Point replacements in a nanobody against an HNH domain-containing protein

Target sequence: MGKGIVTDYPEICFICGRPSEAEHHLVFGTAGRELSEKDGLKVPVCNNCHNMGEILMRIHGNPMAERMSKIIGQLAWEKEYALQKADEFARIIDADREEGEVKQIIHKGGRETFRKRYGCSYL

Starting nanobody, numbered sequentially along the chain: QVQLQESGGGLVQAGGSLRLSCVASGRTVEELLMVWFRQAPGKERKFVAAIFDEVIIYAESVKGRFTISRDNAKNTVHLQMNSLKPEDTAVYYCHSYDFDTSQDYWGKGTQVTVSS

Structure prediction before any mutation:
């Protein structure tokens, strides 16, 4: 079972707080859904917030919510990338630079790496 | 287990260029944090450049003059050194770090000497 990296609360809808009924993959589409599953970019949702509620109140079929979903997925991905890499880069580079400078370089590189992996960037 | 072999060092006059290569075996260079360090006589080893994914970092002293790159087909990382100065004289070491195993690997080093 792939674990999500976005929320610690798998039992409640990420949007409204009602009981979860499905998993929503934040970066969706054929290639994006598989990558989202592998990278943990998924959140619990109720059916109404996912794809069965009113069009202005749900994710699928709502262009604004669909774009926000992909942006949230990308930000979560970039955050996880930075957390996994920053300490080790800093250790290896050996403090010629301020820690904040190294983190900024890793942040920019993570954004570029997301674009290469997912085929586009939403930021 | 990763093995690293540097080449391309030598003697060059100030203002000249050299291209260092580091060939890896055991793992692909795309999967590793690849780093160049250098050590001048009597000095501590210093960071020069690093590459991992789309992240490239240079020491301030070499920025604009040195370029790090990967050649995935040859499993090789290069360091193109232009506008060389006598203070670039050092043994240059290839280093790799594997995030999956938390293991560090070092090459034997290659000497670069820049005469005035």
């Amino acid at each position: 079972m792939g674990k999500g990296i976005v929320t610690d609360y798998p039992e409640i809808c990420f949007i409204c707080g009602r009981p979860s009924e499905a998993e929503h993959h934040l970066v969706f589409g054929t290639a994006g859904r598989e990558l989202s599953e592998k990278d943990g970019l998924k959140v619990p949702v109720c059916n109404n917030c996912h794809n069965m509620g009113e069009i202005l109140m749900r994710i699928h079929g709502n262009p604004m919510a669909e774009r926000m979903s992909k942006i949230i997925g990308q930000l979560a991905w970039e955050k996880e990338y930075a957390l996994q890499k920053a300490d080790e880069f800093a250790r290896i580079i050996d403090a010629d630079r301020e820690e904040g400078e190294v983190k900024q370089i890793i942040h920019k590189g993570g954004r570029e790496t997301f674009r290469k992996r997912y085929g586009c960037s939403y930021l | 287990q990763v093995q690293l072999q540097e080449s391309g060092g030598g003697l060059v006059q100030a203002g000249g260029s050299l291209r260092l290569s580091c060939v890896a075996s055991g793992r692909t260079v795309e999967e590793l944090l690849m780093v160049w360090f250098r050590q001048a006589p009597g000095k501590e080893r210093k960071f020069v450049a690093a590459i991992f994914d789309e992240v490239i970092i240079y020491a301030e002293s070499v920025k604009g003059r040195f370029t790090i790159s990967r050649d995935n087909a040859k499993n090789t990382v290069h360091l193109q050194m232009n506008s060389l100065k006598p203070e670039d004289t050092a043994v240059y070491y290839c280093h790799s770090y594997d995030f999956d195993t938390s293991q560090d690997y070092w090459g034997k080093g290659t000497q670069v000497t820049v005469s005035s």

All structures and outcomes here are model predictions, and none has been checked by experiment.

1. I57A shortens the binder's CDR2 residue Ile57, which rests against target Phe89, Ile93 and Ile105. The mutant scores far below the starting design, which remains the running best. No reliable pose emerges, perhaps because alanine offers neither the bulk to pack here nor a polar group to compensate.

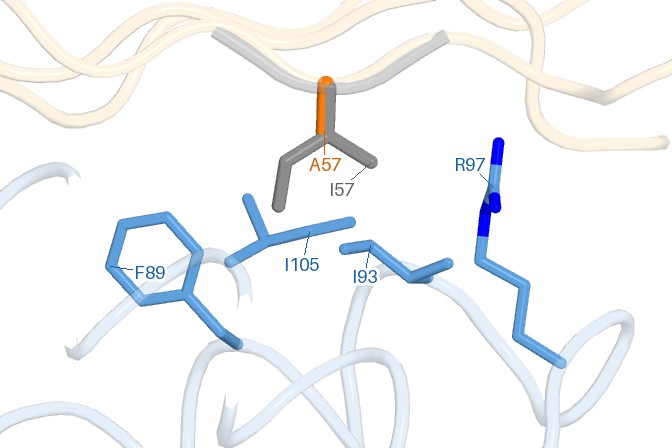
I57A overlaid on the earlier pose near target Phe89, Ile93, Arg97 and Ile105, with the old side chain gray, the new one orange and target residues blue. Here and below, any dashes link polar atoms that lie close in one sampled model; the text counts only contacts that most of the models share.

2. V55Q alters CDR2 Val55, which packs against target Tyr81, Phe89 and Gly109. The replacement is predicted to weaken binding sharply. The complex cannot be placed with confidence; a long, polar side chain probably suits this snug, largely nonpolar site poorly.

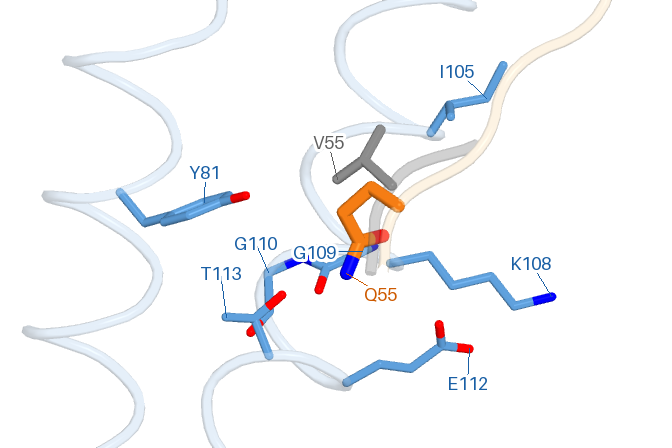
V55Q overlaid on the earlier pose, with target residues including Tyr81, Gly109 and Thr113.

3. V35A trims Val35 in CDR1, whose partner is target Ile92. It is predicted to be harmless but no improvement, and is not kept. Alanine only grazes Ile92, and binder Tyr97 loses its contact there, while framework Phe47 gains one and may compensate.

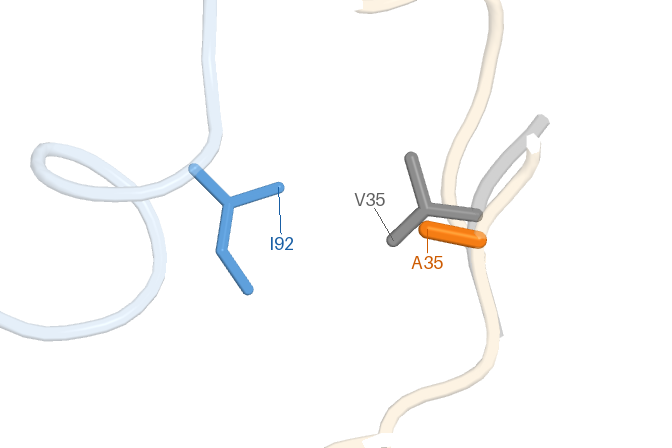
V35A beside target Ile92.

4. E54N replaces CDR2 Glu54, which lies against target Glu112, Thr113 and Lys116, forms a salt bridge with Lys116 and hydrogen-bonds to Thr113 through the backbone. This mutant scores below the running best. Its pose is uncertain, but a shorter, neutral asparagine cannot make the salt bridge, a plausible cause.

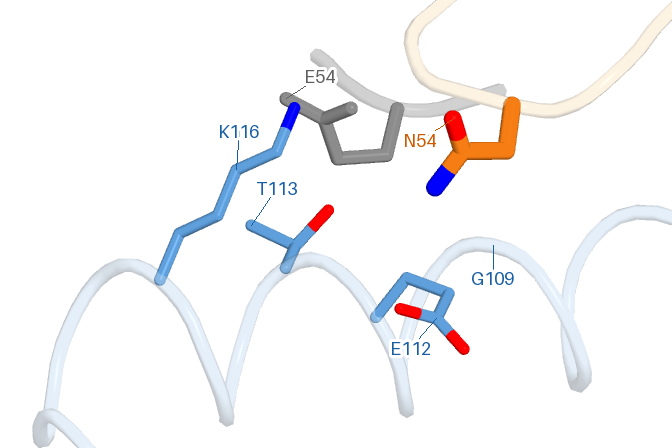
E54N with target Gly109, Glu112, Thr113 and Lys116.

5. F99M changes Phe99 in CDR3, a ring lying on target Lys85, Glu88 and Phe89. The prediction is weaker binding. There is no dependable pose to inspect, though flexible methionine may be a poor substitute for a flat, rigid face against this helix.

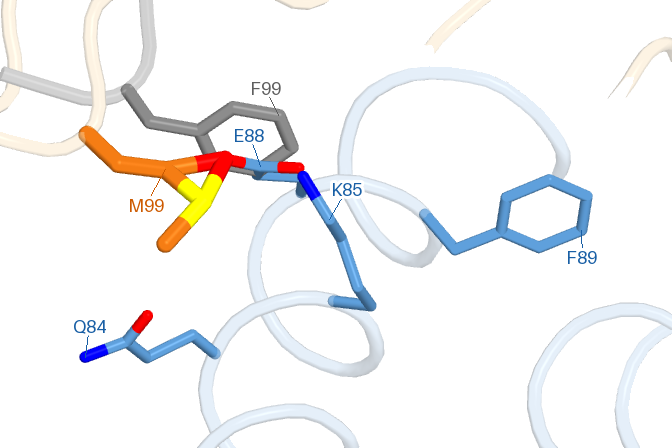
F99M with target Gln84, Lys85, Glu88 and Phe89.

6. Y58S removes the ring of CDR2 Tyr58, which has a backbone hydrogen bond to target Arg97. The mutant scores level with the running best and is set aside. Serine keeps the bond, suggesting that the ring contributes little. Elsewhere, binder Glu54 gains contact with target Gly109, and binder Val55 with target Ile106.

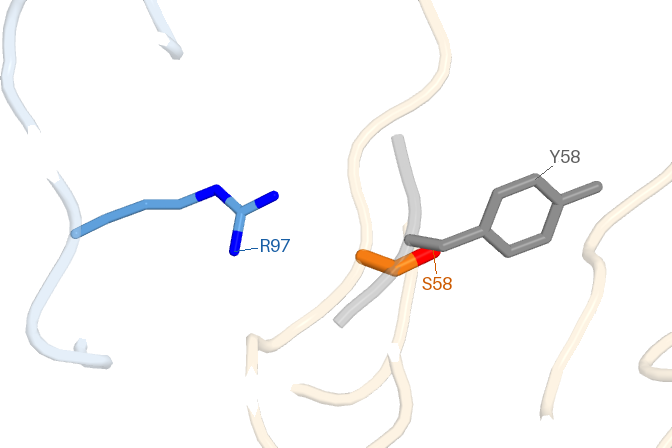
Y58S beside target Arg97.

7. F99L puts leucine in place of the binder ring that covers target Lys85, Glu88 and Phe89. It is predicted to be very harmful. Again the pose is unresolved. Leucine and methionine are both hydrophobic, so the site seems to need phenylalanine's particular shape.

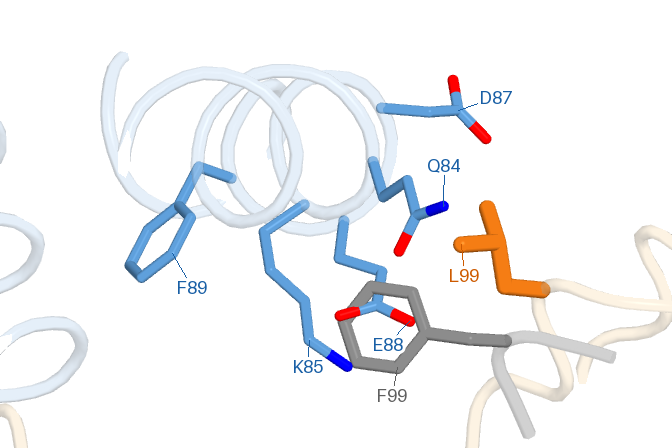
F99L with target Gln84, Lys85, Asp87, Glu88 and Phe89.

8. Y58D introduces a negative charge where binder Tyr58 makes its backbone bond to target Arg97. Predicted binding is about the same, and the running best stands. Aspartate keeps the bond and adds a salt bridge to Arg97. The gain may be offset by the cost of shedding water, or by binder Tyr97 leaving target Ile92 and binder Asp104 nearing the like-charged target Glu88.

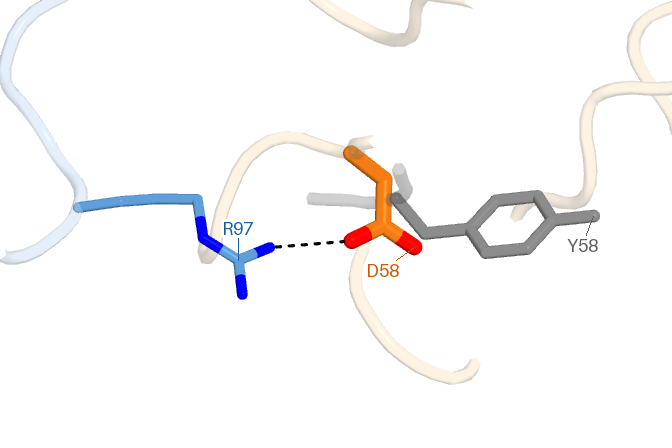
Y58D beside target Arg97.

9. Y97F removes the hydroxyl from CDR3 Tyr97, which touches target Glu88 and Ile92. The replacement is predicted to be neutral and is not carried forward. The ring still meets Glu88 but no longer Ile92, so neither that contact nor the hydroxyl appears essential.

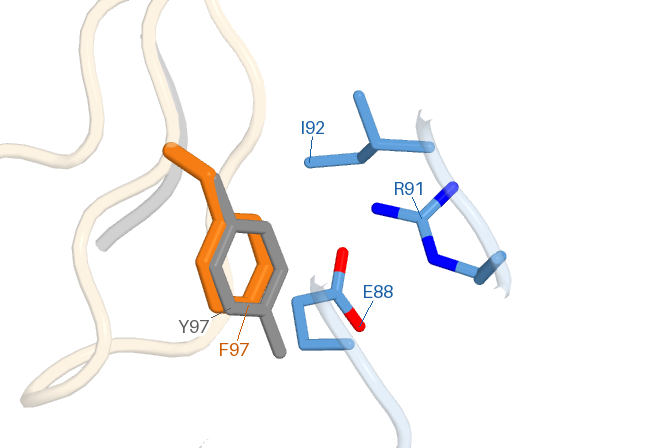
Y97F with target Glu88, Arg91 and Ile92.

10. Y58T places a β-branched residue at the binder position that bonds to target Arg97 through the backbone. It scores on a par with the running best, which is retained. Threonine makes no persistent target contact, implying that even the backbone bond is dispensable.

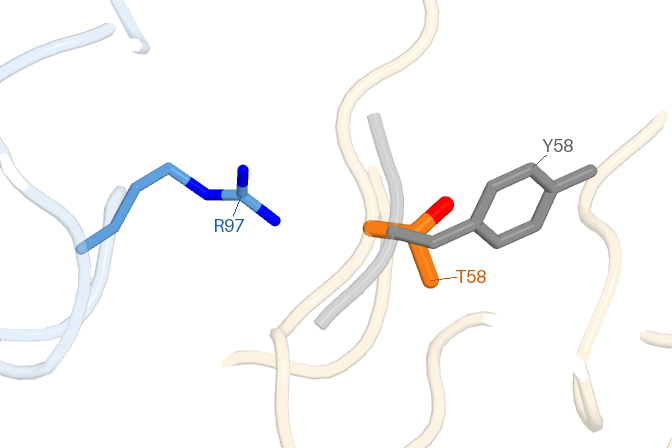
Y58T beside target Arg97.

11. A59K lengthens CDR2 Ala59, which only brushes target Arg97. Little change in binding is predicted, so alanine stays. Lysine forms a salt bridge with target Asp96, but such a pair at the edge of the interface may gain little over interacting with water.

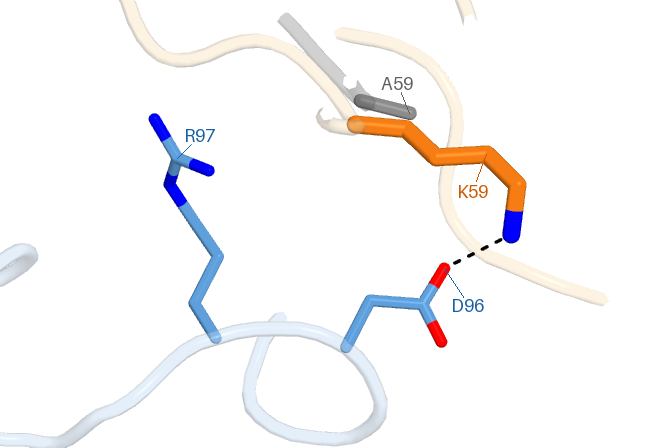
A59K with target Asp96 and Arg97.

12. V55Y puts a large aromatic where binder Val55 meets target Tyr81, Phe89 and Gly109. The mutant scores far below the running best. It has no trustworthy pose. Glycine lets a partner approach the target helix closely, and tyrosine is probably too bulky for that space.

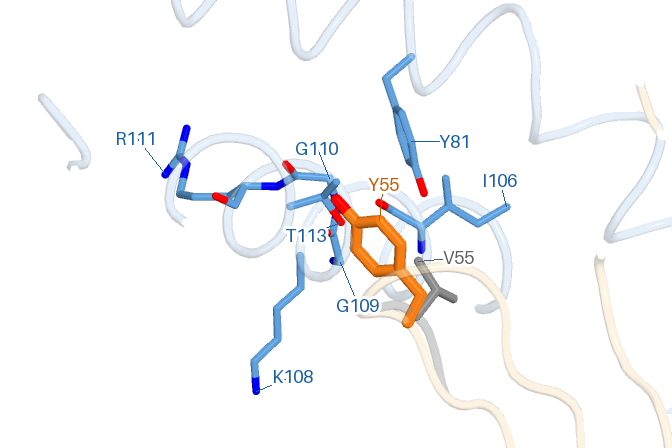
V55Y overlaid on the earlier pose, with target residues including Tyr81, Ile106, Gly109 and Gly110.

13. D53S replaces CDR2 Asp53, which hydrogen-bonds to target Tyr81 and packs against both it and Thr113. A large loss of binding is predicted. The model settles on no clear arrangement; serine likely lacks the reach and acceptor strength of the carboxylate.

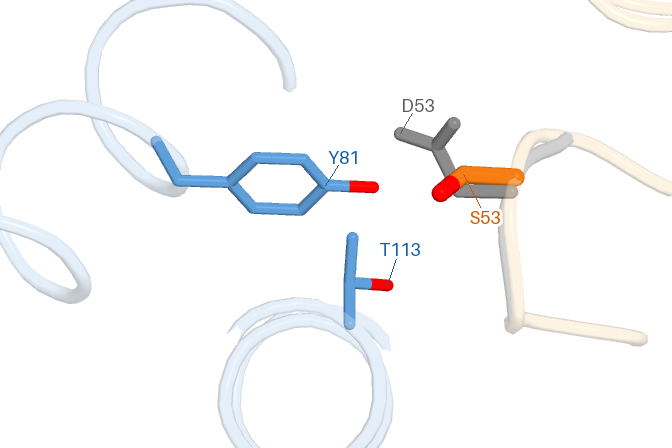
D53S overlaid on the earlier pose beside target Tyr81 and Thr113.

14. L33V shortens CDR1 Leu33, which sits on target Phe89 and Ile92. This is predicted to be harmful. With the pose in doubt, the reason can only be inferred: valine may fall short of these two hydrophobic partners.

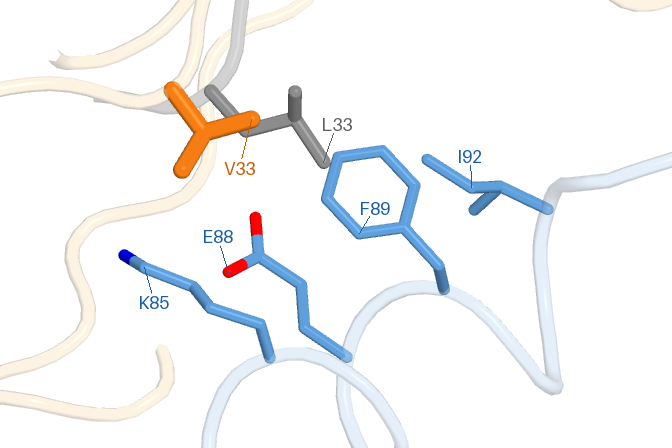
L33V with target Lys85, Glu88, Phe89 and Ile92.

15. V55I adds one carbon to binder Val55, the neighbor of target Tyr81, Phe89 and Gly109. The mutant scores above the starting design and becomes the running best. Isoleucine keeps the same partners. It probably fills the space more fully while remaining nonpolar and β-branched, unlike glutamine or tyrosine.

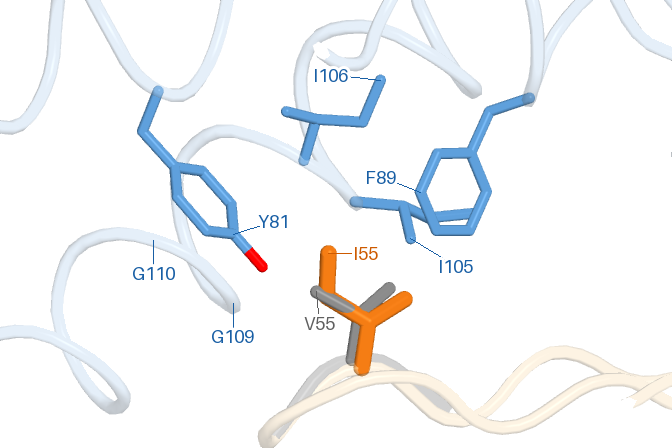
V55I with target residues including Tyr81, Phe89, Ile106 and Gly109.

16. I57T, made on the V55I design, replaces the binder isoleucine that packs against target Phe89, Ile93 and Ile105. It is predicted to strengthen binding and is carried forward. Threonine gives up that packing but hydrogen-bonds to target Arg97, while binder Phe52 loses contact with target Tyr81. Like-charge approaches also disappear, between binder Glu60 and target Glu101 and between binder Asp104 and target Glu88. The new bond and threonine's retained branching may explain why it fares so differently from alanine.

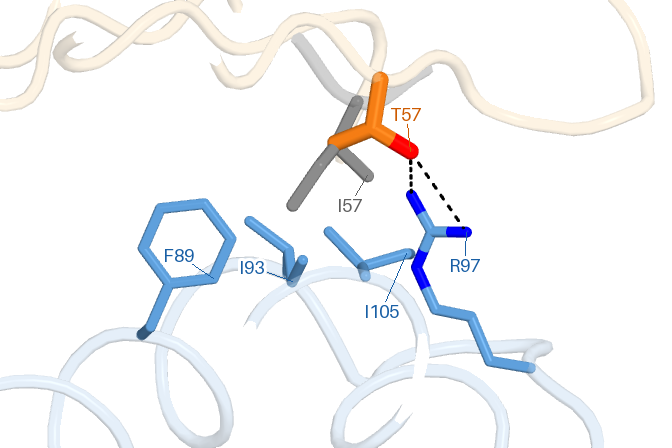
I57T with target Phe89, Ile93, Arg97 and Ile105.

17. F52L changes CDR2 Phe52, which now rests on target Lys85 and Phe89. Predicted to be helpful, it joins V55I and I57T in the running best. Leucine keeps both partners, binder Thr57 gains packing on target Ile93, and binder Glu54 loses its backbone bond to target Thr113. The smaller side chain may let the loop seat better, though the contacts do not settle the cause.

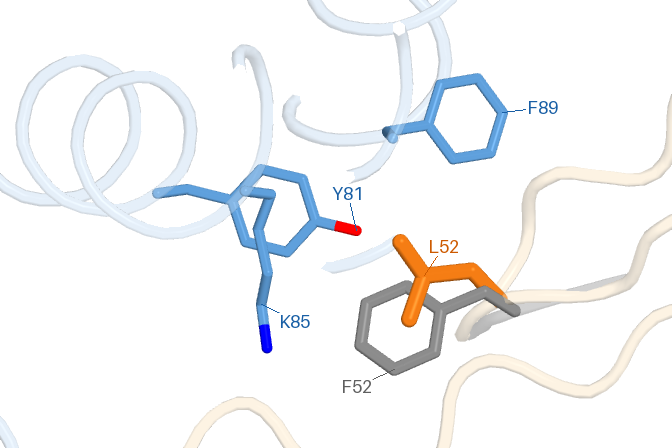
F52L with target Tyr81, Lys85 and Phe89.

18. F99Y adds a hydroxyl to binder Phe99, which in the running best lies against target Gln84 and Lys85. The mutant scores far below that design and is dropped. No firm pose is found. The hydroxyl may not fit, or may be buried without a partner, so an aromatic ring alone is evidently not enough.

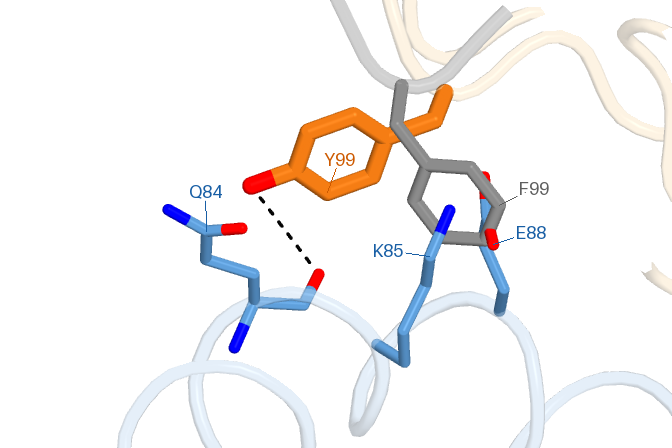
F99Y with target Gln84, Lys85 and Glu88.

The best design overall carries F52L, V55I and I57T, all in CDR2. It scores far above the start and has a confidently predicted interface.

Final sequence: QVQLQESGGGLVQAGGSLRLSCVASGRTVEELLMVWFRQAPGKERKFVAAILDEIITYAESVKGRFTISRDNAKNTVHLQMNSLKPEDTAVYYCHSYDFDTSQDYWGKGTQVTVSS

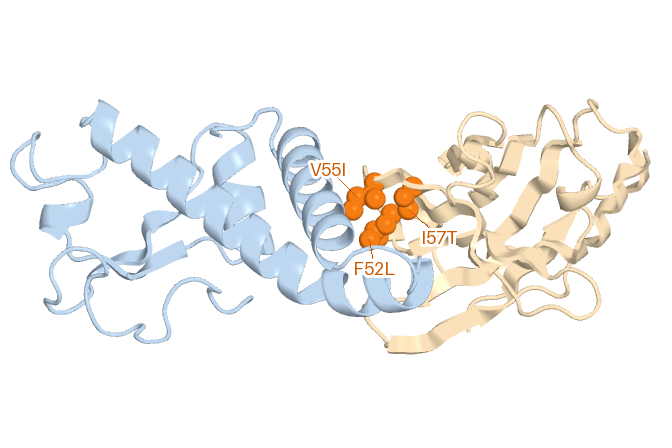
The final complex, with the target pale blue, the binder pale orange and side chains that differ from the start as orange spheres.

The predictions favor a binder that covers the target's helical patch of Phe89, Ile92 and Ile93 with well-fitted nonpolar side chains. On the binder, that means leucine at 33 and 52 and isoleucine at 55, which in the final model meets target Phe89, Ile106 and Gly109. Framework Phe37 and Phe47 also cover the patch, though neither was varied. Binder position 99 prefers phenylalanine, against target Gln84 and Lys85, over every alternative tried.

Around this core, the models favor specific polar pairs: binder Asp53 with target Tyr81, binder Glu54 with target Lys116, and binder Thr57 with target Arg97. Binder Asp104 also pairs with target Arg91, but its importance is untested. Binder positions 35, 58, 59 and 97 tolerate the replacements tried, and added salt bridges at 58 and 59 bring no predicted gain. The predictions argue against long polar or bulky aromatic residues at 55, alanine at 57, valine at 33, and giving up the carboxylate at 53 or 54.